The target was a Spo0A C-terminal domain-containing protein from Fournierella sp., named for the DNA-binding domain of the sporulation initiation factor Spo0A. The binding site centred on an exposed loop of basic and hydrophobic residues and extended onto the surrounding helices.

Target sequence: MNEQTYEQQLDRMLAELSVSKRLFGYPMLRRAVLLVAERPALIGAVTKELYPLVAAEFGMVPHQVEGAIRRALVSAWEKGDKMVQKVYFDHTISEKRGRPTNSEFIADLAERLRSGRVF

The starting binder was a nanobody: QVQLVESGGGLVQAGGSLRLSCAASGRTSDIAILGWFRQAPGKEREFVAAIDDEDGDTYYADSVKGRFTISRDNAKNTVYLQMNSLKPEDTAVYYCAARPPGDYTDPLKFFKYWGQGTQVTVSS

This is the structural model for those sequences.
């Protein structure tokens, strides 16, 4: 599946999860998911490889990428549909947090792209 | 489209303060993020600060964190950069930039609209 098709599917999933395109972290999150979909091994080296790759593309540093993505997810979980969130992440989310980590979110969406399971 | 006009630049002594302003006009619905970049002679343009219009979250380069404050007047689509404790290393042309909501397939188009720039010079 080419990168353009992944992009269309990813945008649909992010919209369903209420990840706003207006947030600073939206393009960084989008890019991180696409990178992991293409190179799954990156999810095992988020801090050392994934965030530096994204940061270089956006002229940022890795901790800024991490923070921007985290804030986008916090916003999405505060504003989004709880049933949709359960459909995507019921088996992933810790009961203590109620929201996935950056790595859990990125990994799940990247795997859905690779498997073709997008709602 | 969107037009961005910077003001407030000038010459200041080290340790001093300046406040930059950037007024946005045109299709202001195309503005999701307002921010500041700077470029010193012979260097690449670098990120300084940004603020989103949805949650009001702010983002800063490490080199300015704690000294610079970005703020936004949503009613006027104006962003401000309060620059305190200025250093000679802050000398640069400062550019206002704006990003519309949307999908980015090309990271180089991260900020779509740019102002003309305003010179900030910090003397030692």
């Amino acid at each position: 599946m080419n990168e353009q098709t992944y992009e269309q599917q990813l945008d649909r999933m992010l919209a369903e999860l209420s990840v706003s395109k207006r947030l600073f972290g939206y393009p960084m999150l989008r890019r991180a998911v696409l990178l992991v979909a293409e190179r799954p091994a990156l999810i095992g080296a988020v801090t050392k490889e994934l965030y530096p790759l994204v940061a270089a593309e956006f002229g940022m540093v890795p901790h800024q990428v991490e923070g921007a993505i985290r804030r986008a997810l916090v916003s999405a979980w505060e504003k989004g549909d709880k049933m949709v969130q359960k459909v995507y992440f019921d088996h992933t989310i810790s009961e203590k947090r109620g929201r996935p980590t950056n790595s859990e979110f990125i990994a799940d969406l990247a795997e859905r792209l690779r498997s073709g399971r997008v709602f | 489209q969107v037009q961005l006009v910077e003001s407030g630049g000038g010459l200041v002594q080290a340790g001093g303060s300046l406040r930059l302003s950037c007024a946005a006009s045109g299709r202001t619905s195309d503005i999701a993020i307002l921010g500041w970049f700077r470029q010193a002679p012979g260097k690449e343009r670098e990120f300084v600060a940004a603020i989103d219009d949805e949650d009001g979250d702010t983002y800063y380069a490490d080199s300015v964190k704690g000294r610079f404050t970005i703020s936004r007047d949503n009613a006027k689509n104006t962003v401000y950069l309060q620059m305190n404790s200025l250093k000679p290393e802050d000398t640069a042309v400062y550019y206002c930039a704006a990003r519309p909501p949307g999908d980015y397939t090309d990271p180089l188009k991260f900020f779509k609209y740019w102002g003309q720039g305003t010179q900030v010079t910090v003397s030692s």

All structures and changes in binding described here were computed, and none was measured experimentally. Residues are numbered sequentially along each chain, not by an antibody scheme.

In the starting model, target F24 lay among binder I33, F47, A50, Y59, F110 and F111. Acidic CDR2 residues faced basic ones on the target, with D53 paired to R22 and both E54 and D55 to K79. CDR3 reached from the target loop across to its P27, M28 and F58.

## Variant 1: CDR1 and CDR3

The combination of S29R and I31E in CDR1 with Y104G and F110I in CDR3 was predicted to bind worse than the starting design. F110 had covered target F24, P27, M28 and F58, whereas isoleucine reached only F58. Position 104 lost its contact with target P27 and its backbone hydrogen bond to R30. CDR1 also loosened around target R22, giving up the backbone hydrogen bond from position 31 and the contact from A32. Any of these losses could have contributed, and none of the mutations was kept.

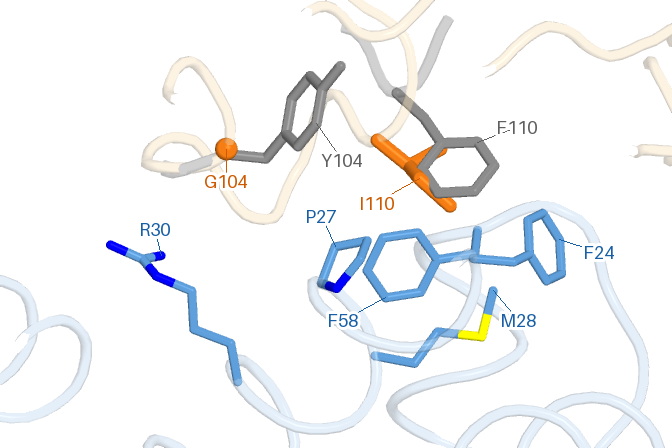
F110I and Y104G beside target F24, P27, M28, R30 and F58, with old side chains in gray, new ones in orange and target residues in blue. Here and below, any dashes link polar atoms that lie close in one sampled model; the text goes by what most predictions agree on, which may be fewer bonds.

## Variant 2: position 33

With I33F in CDR1, predicted affinity fell sharply. Isoleucine had rested against target L23 and F24, but phenylalanine met only F24, while binder D52 picked up a contact with L23. The ring was probably too bulky for a position so close to the target loop.

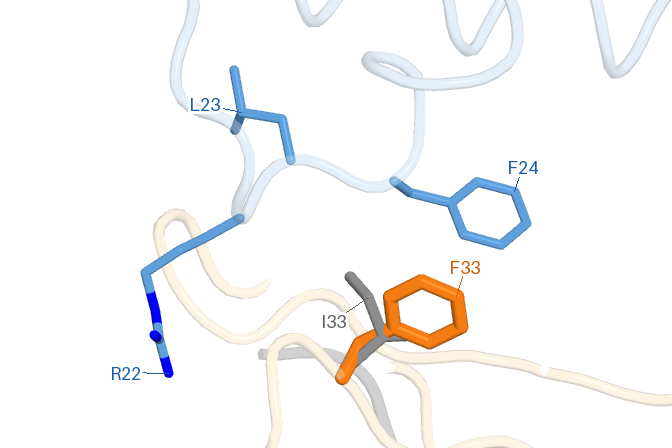
I33F beside target R22, L23 and F24.

## Variant 3: position 57

The CDR2 mutation D57A was expected to hurt binding. Alanine still lay against target R71, but offered it no negative charge. Binder D55 lost its bonds to target S75 and K79, and binder F47 left target F24, although D52 made new contacts with the target loop. The aspartate may have both complemented the basic surface and helped to position CDR2.

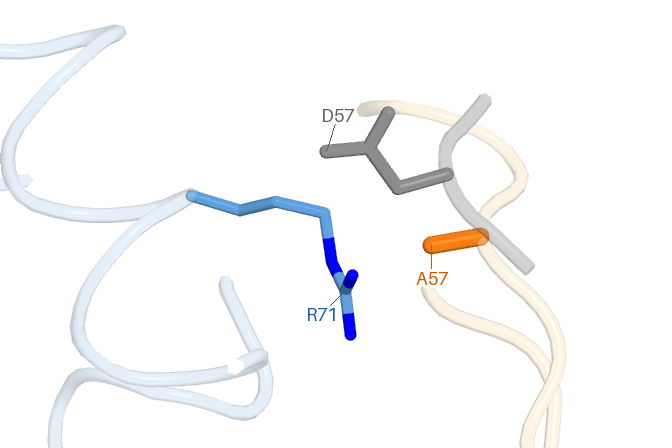
D57A beside target R71.

## Variant 4: position 33

The I33V variant was predicted to bind better, and it replaced the starting nanobody as the best design so far. Valine, one methylene smaller, kept the contact with target F24 and gave up L23. The gains came elsewhere: binder E54 settled against target S20 and R22, and binder R99 added a hydrogen bond to the backbone of target K21. A smaller hydrophobic side chain may have let the target loop seat more closely against CDR2 and CDR3.

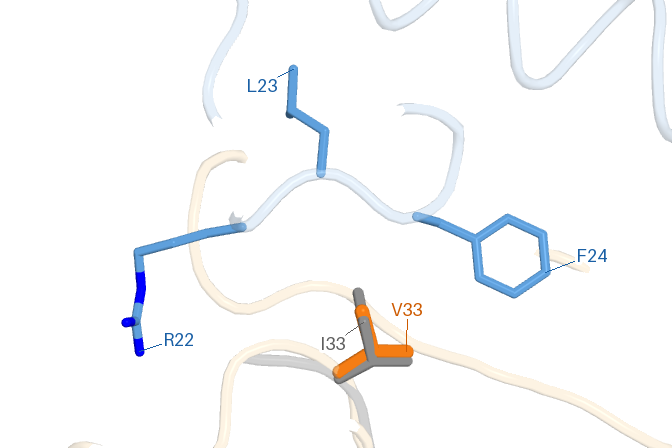
I33V with target R22, L23 and F24.

## Variant 5: CDR1 and CDR2

When the reversion V33I was combined with D52H, E54Y and D55H in CDR2, predicted affinity dropped far below that of variant 4. The binder could not be placed reliably, so its new contacts were unknown. E54 and D55 had formed salt bridges with target K79 and hydrogen bonds to S20 and S75, respectively. Stripping acids from a loop that faced a basic surface was a plausible cause, though inseparable from the added bulk and the reversion.

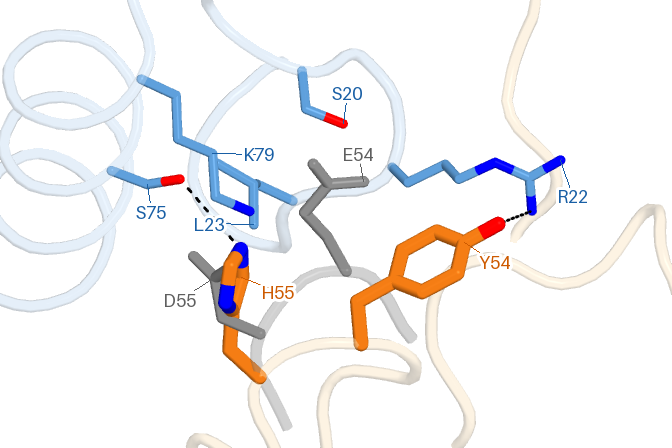
E54Y and D55H with target S20, R22, L23, S75 and K79.

## Variant 6: CDR3

Together, D103G, Y104F, T105S and L108G raised predicted affinity, and all four joined V33 in the best design so far. D103 had sat close to target D11, an unfavorable pairing of like charges that glycine removed. Binder G102 also gained a main-chain hydrogen bond with the backbone of target K21.

Much of this stretch nevertheless let go of the target. Y104 had touched target Y26 and P27 and made a backbone hydrogen bond to R30, but F104, S105 and G108 had no persistent contacts, and binder P107 left target F58. Relief of the repulsion and a more flexible loop may have outweighed these losses, although no mutation was tested alone.

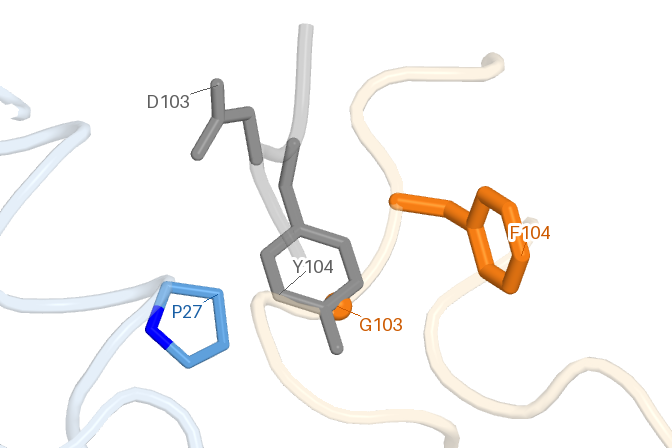
D103G and Y104F near target P27, with the old binder superimposed on the new pose.

## Variant 7: position 33

On this new background, V33F was predicted to bind much worse. Phenylalanine touched target F24, as valine had, while the backbone of F24 lost a hydrogen bond from binder R99 and gained one from D52. That exchange hardly explained so large a fall, but the result agreed with variant 2 in suggesting too little room for a ring.

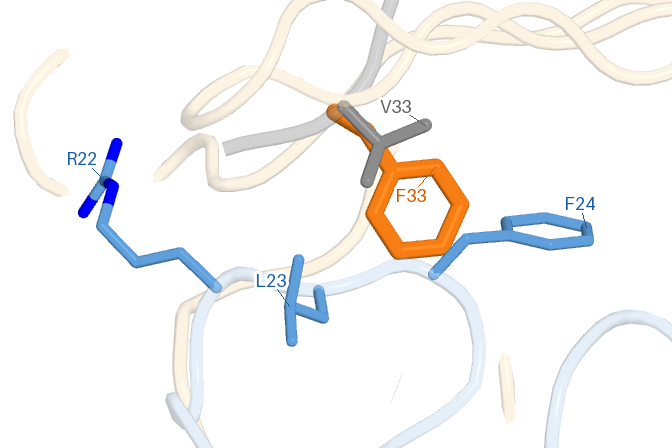
V33F beside target R22, L23 and F24.

## Variant 8: position 53

D53S in CDR2 left predicted affinity about the same. The salt bridge to target R22 became a hydrogen bond, and binder D52 gained a contact with target F24. A neutral polar partner for the arginine was apparently sufficient, but it brought no advantage and D53 stayed.

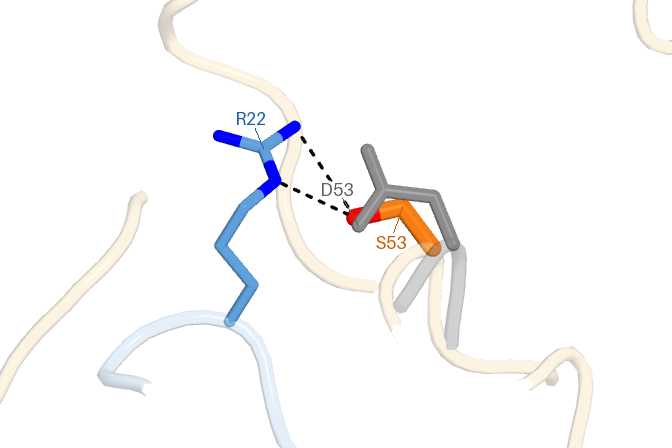
D53S beside target R22.

## Variant 9: position 56

The G56D variant was predicted to bind about as well as the best design so far, and was not retained. Neither residue at this CDR2 position engaged the target consistently, and neighboring D57 lost its contact with target R71. Extra negative charge seemed to offer little without a partner.

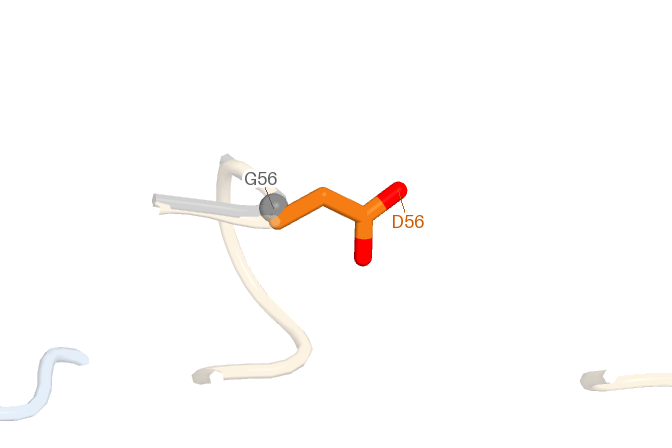
G56D, with no target residue near enough to be drawn.

## Variant 10: position 31

I31V in CDR1 was expected neither to help nor to hurt. This position bonded to target R22 through its backbone, which valine did too, probably explaining why the shorter side chain made no difference. Isoleucine was kept.

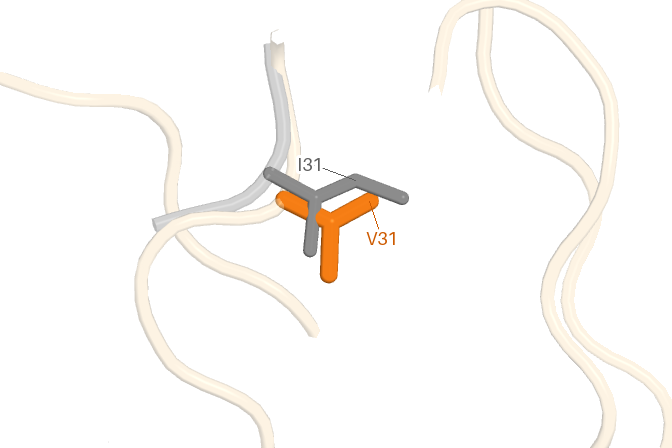
I31V, with no target residue close enough to appear.

## Variant 11: position 99

Predicted affinity fell with R99T in CDR3. The arginine had donated hydrogen bonds to the backbone of target K21, L23 and F24 while lying against P27. Threonine maintained none of this, and binder F110 also lost target M28. The short side chain presumably could not reach the main-chain carbonyls available to arginine's guanidinium group.

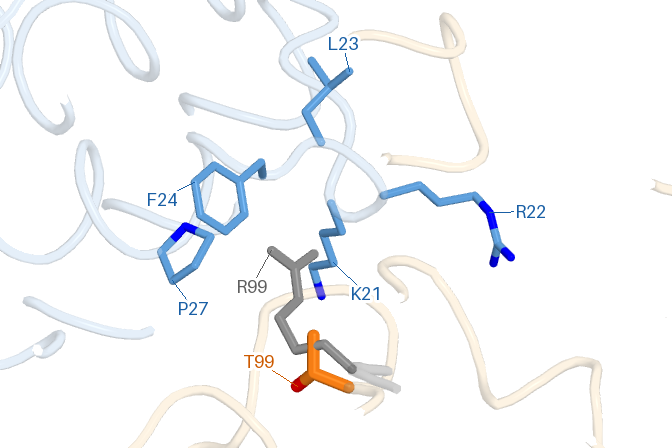
R99T beside target K21, R22, L23, F24 and P27.

## Variant 12: CDR2 and CDR3

The variant carrying A50L, D53E, R99W and F110V was predicted to bind far worse. Leucine kept target F24 and also reached M60, but binder F47 lost F24, perhaps through crowding. E53, W99 and V110 all lacked lasting contacts. The target thus lost the salt bridge at R22, the arginine's bonds to its loop backbone and the aromatic cover over its hydrophobic patch. Variant 11 made the loss of R99 a likely contributor, though its share could not be separated.

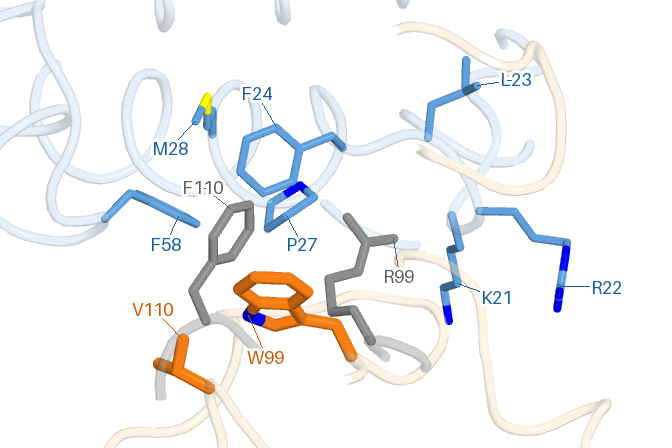
R99W and F110V with target K21 to F24, P27, M28 and F58.

## Variant 13: position 59

Y59R in CDR2 was expected to hurt binding severely. The tyrosine had lain against target F24, A68 and R71, and with arginine there was no trustworthy model of the complex to inspect. A positive charge beside target R71 may have been repulsive, on top of the loss of the ring.

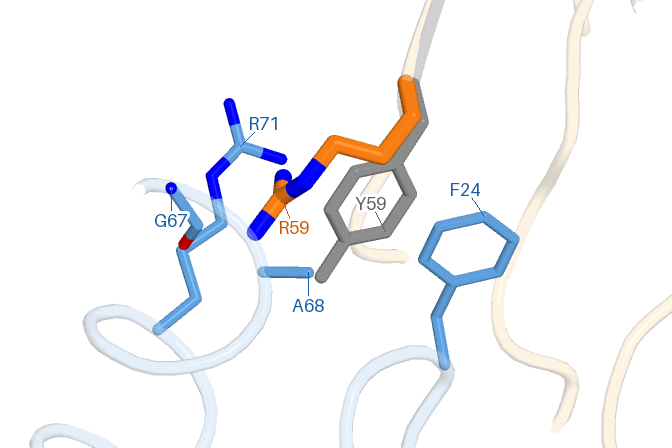
Y59R near target F24, G67, A68 and R71, with the variant superimposed on the earlier design's pose.

## Variant 14: position 29

With S29F in CDR1, predicted affinity was essentially unchanged. Serine had only grazed target R22, and the new residue formed a backbone hydrogen bond to it. The ring itself found no evident partner, and the mutation was not carried forward.

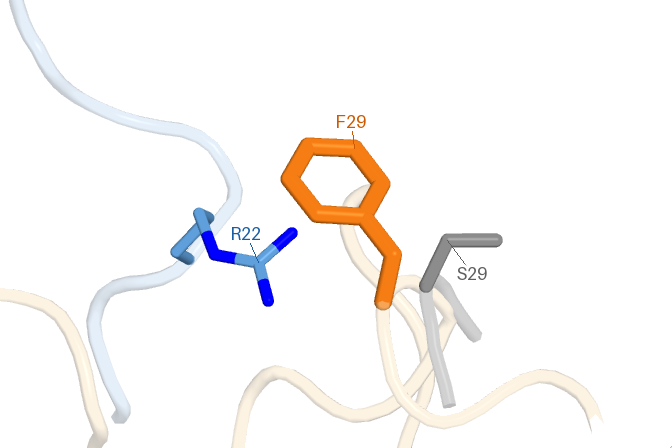
S29F beside target R22.

## Variant 15: CDR2 and CDR3

Combining D52G, Y59E, G102M and F110S left predicted affinity roughly level, so the best design so far stood. Yet the contacts changed considerably. S110 abandoned the target's hydrophobic patch, and G52 lost target L23. M102 traded the backbone bond with target K21 for contacts with Y26 and P27. E59 kept target F24, reached Q64 and formed a salt bridge with R71, while binder E54 switched its hydrogen bond from target S20 to S75. Gains may have offset losses, so the result did not show that F110 could be removed on its own.

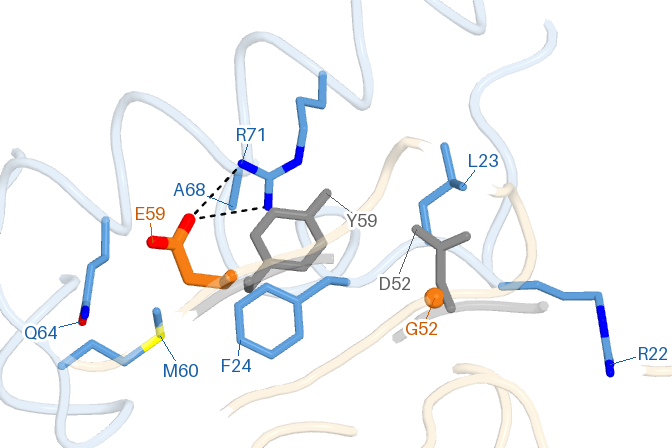
Y59E and D52G with target R22, L23, F24, M60, Q64, A68 and R71.

## Variant 16: CDR2 and CDR3

With E54W, D55Q, Y59D and F111I, predicted affinity fell steeply. W54 retained only target R22, and Q55 and I111 had no stable contacts, so the links to target S20, S75 and K79 disappeared. D59 formed a salt bridge with target R71 and a hydrogen bond to the backbone of F24. The whole binder shifted, however, rearranging the CDR1 contacts and bringing framework F37 against target F24. As in variant 5, losing the acids at 54 and 55 was a likely but unproven cause.

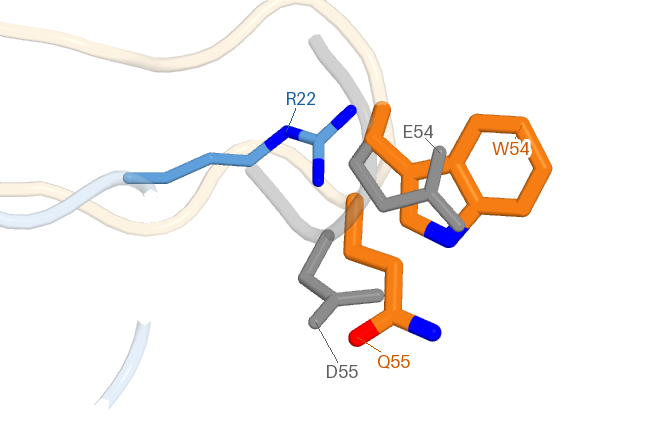
E54W and D55Q near target R22, with the old binder superimposed on the new pose.

## The final design

The best design overall was variant 6, carrying I33V, D103G, Y104F, T105S and L108G. It was predicted to bind far better than the starting nanobody, and its interface was modelled with confidence.

Final sequence: QVQLVESGGGLVQAGGSLRLSCAASGRTSDIAVLGWFRQAPGKEREFVAAIDDEDGDTYYADSVKGRFTISRDNAKNTVYLQMNSLKPEDTAVYYCAARPPGGFSDPGKFFKYWGQGTQVTVSS

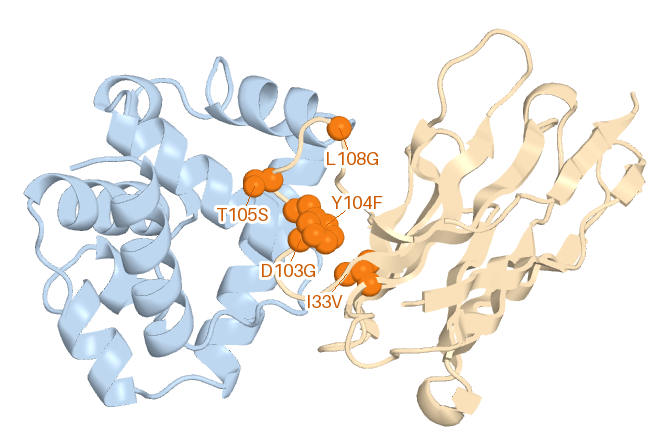
The final complex, with the target in pale blue, the binder in pale orange and side chains that differ from the start as orange spheres.

## What this target wants

The predictions favored a hydrophobic cradle for target F24, built from binder V33, F47, A50, Y59 and F110. At position 33, valine did better than isoleucine, and phenylalanine did much worse than either. Arginine was favored at 99, where it reached the backbone of the target loop. F110 covered the adjoining hydrophobic patch, though it was changed only in combinations, one of which was tolerated. Further along the interface, a CDR3 with smaller side chains and no acid near target D11 was favored as a package.

Against the target's basic surface, the models favored an acidic CDR2, with D57 beside target R71 and, on the evidence of combined mutations, E54 and D55 beside target K79. Position 59 suited tyrosine and accepted glutamate in one combination, while the single mutations at 29, 31, 53 and 56 made little difference. The changes to avoid, by these predictions, were a ring at 33, a short side chain at 99, a positive charge at 59 and removal of the acids facing target R71 and K79.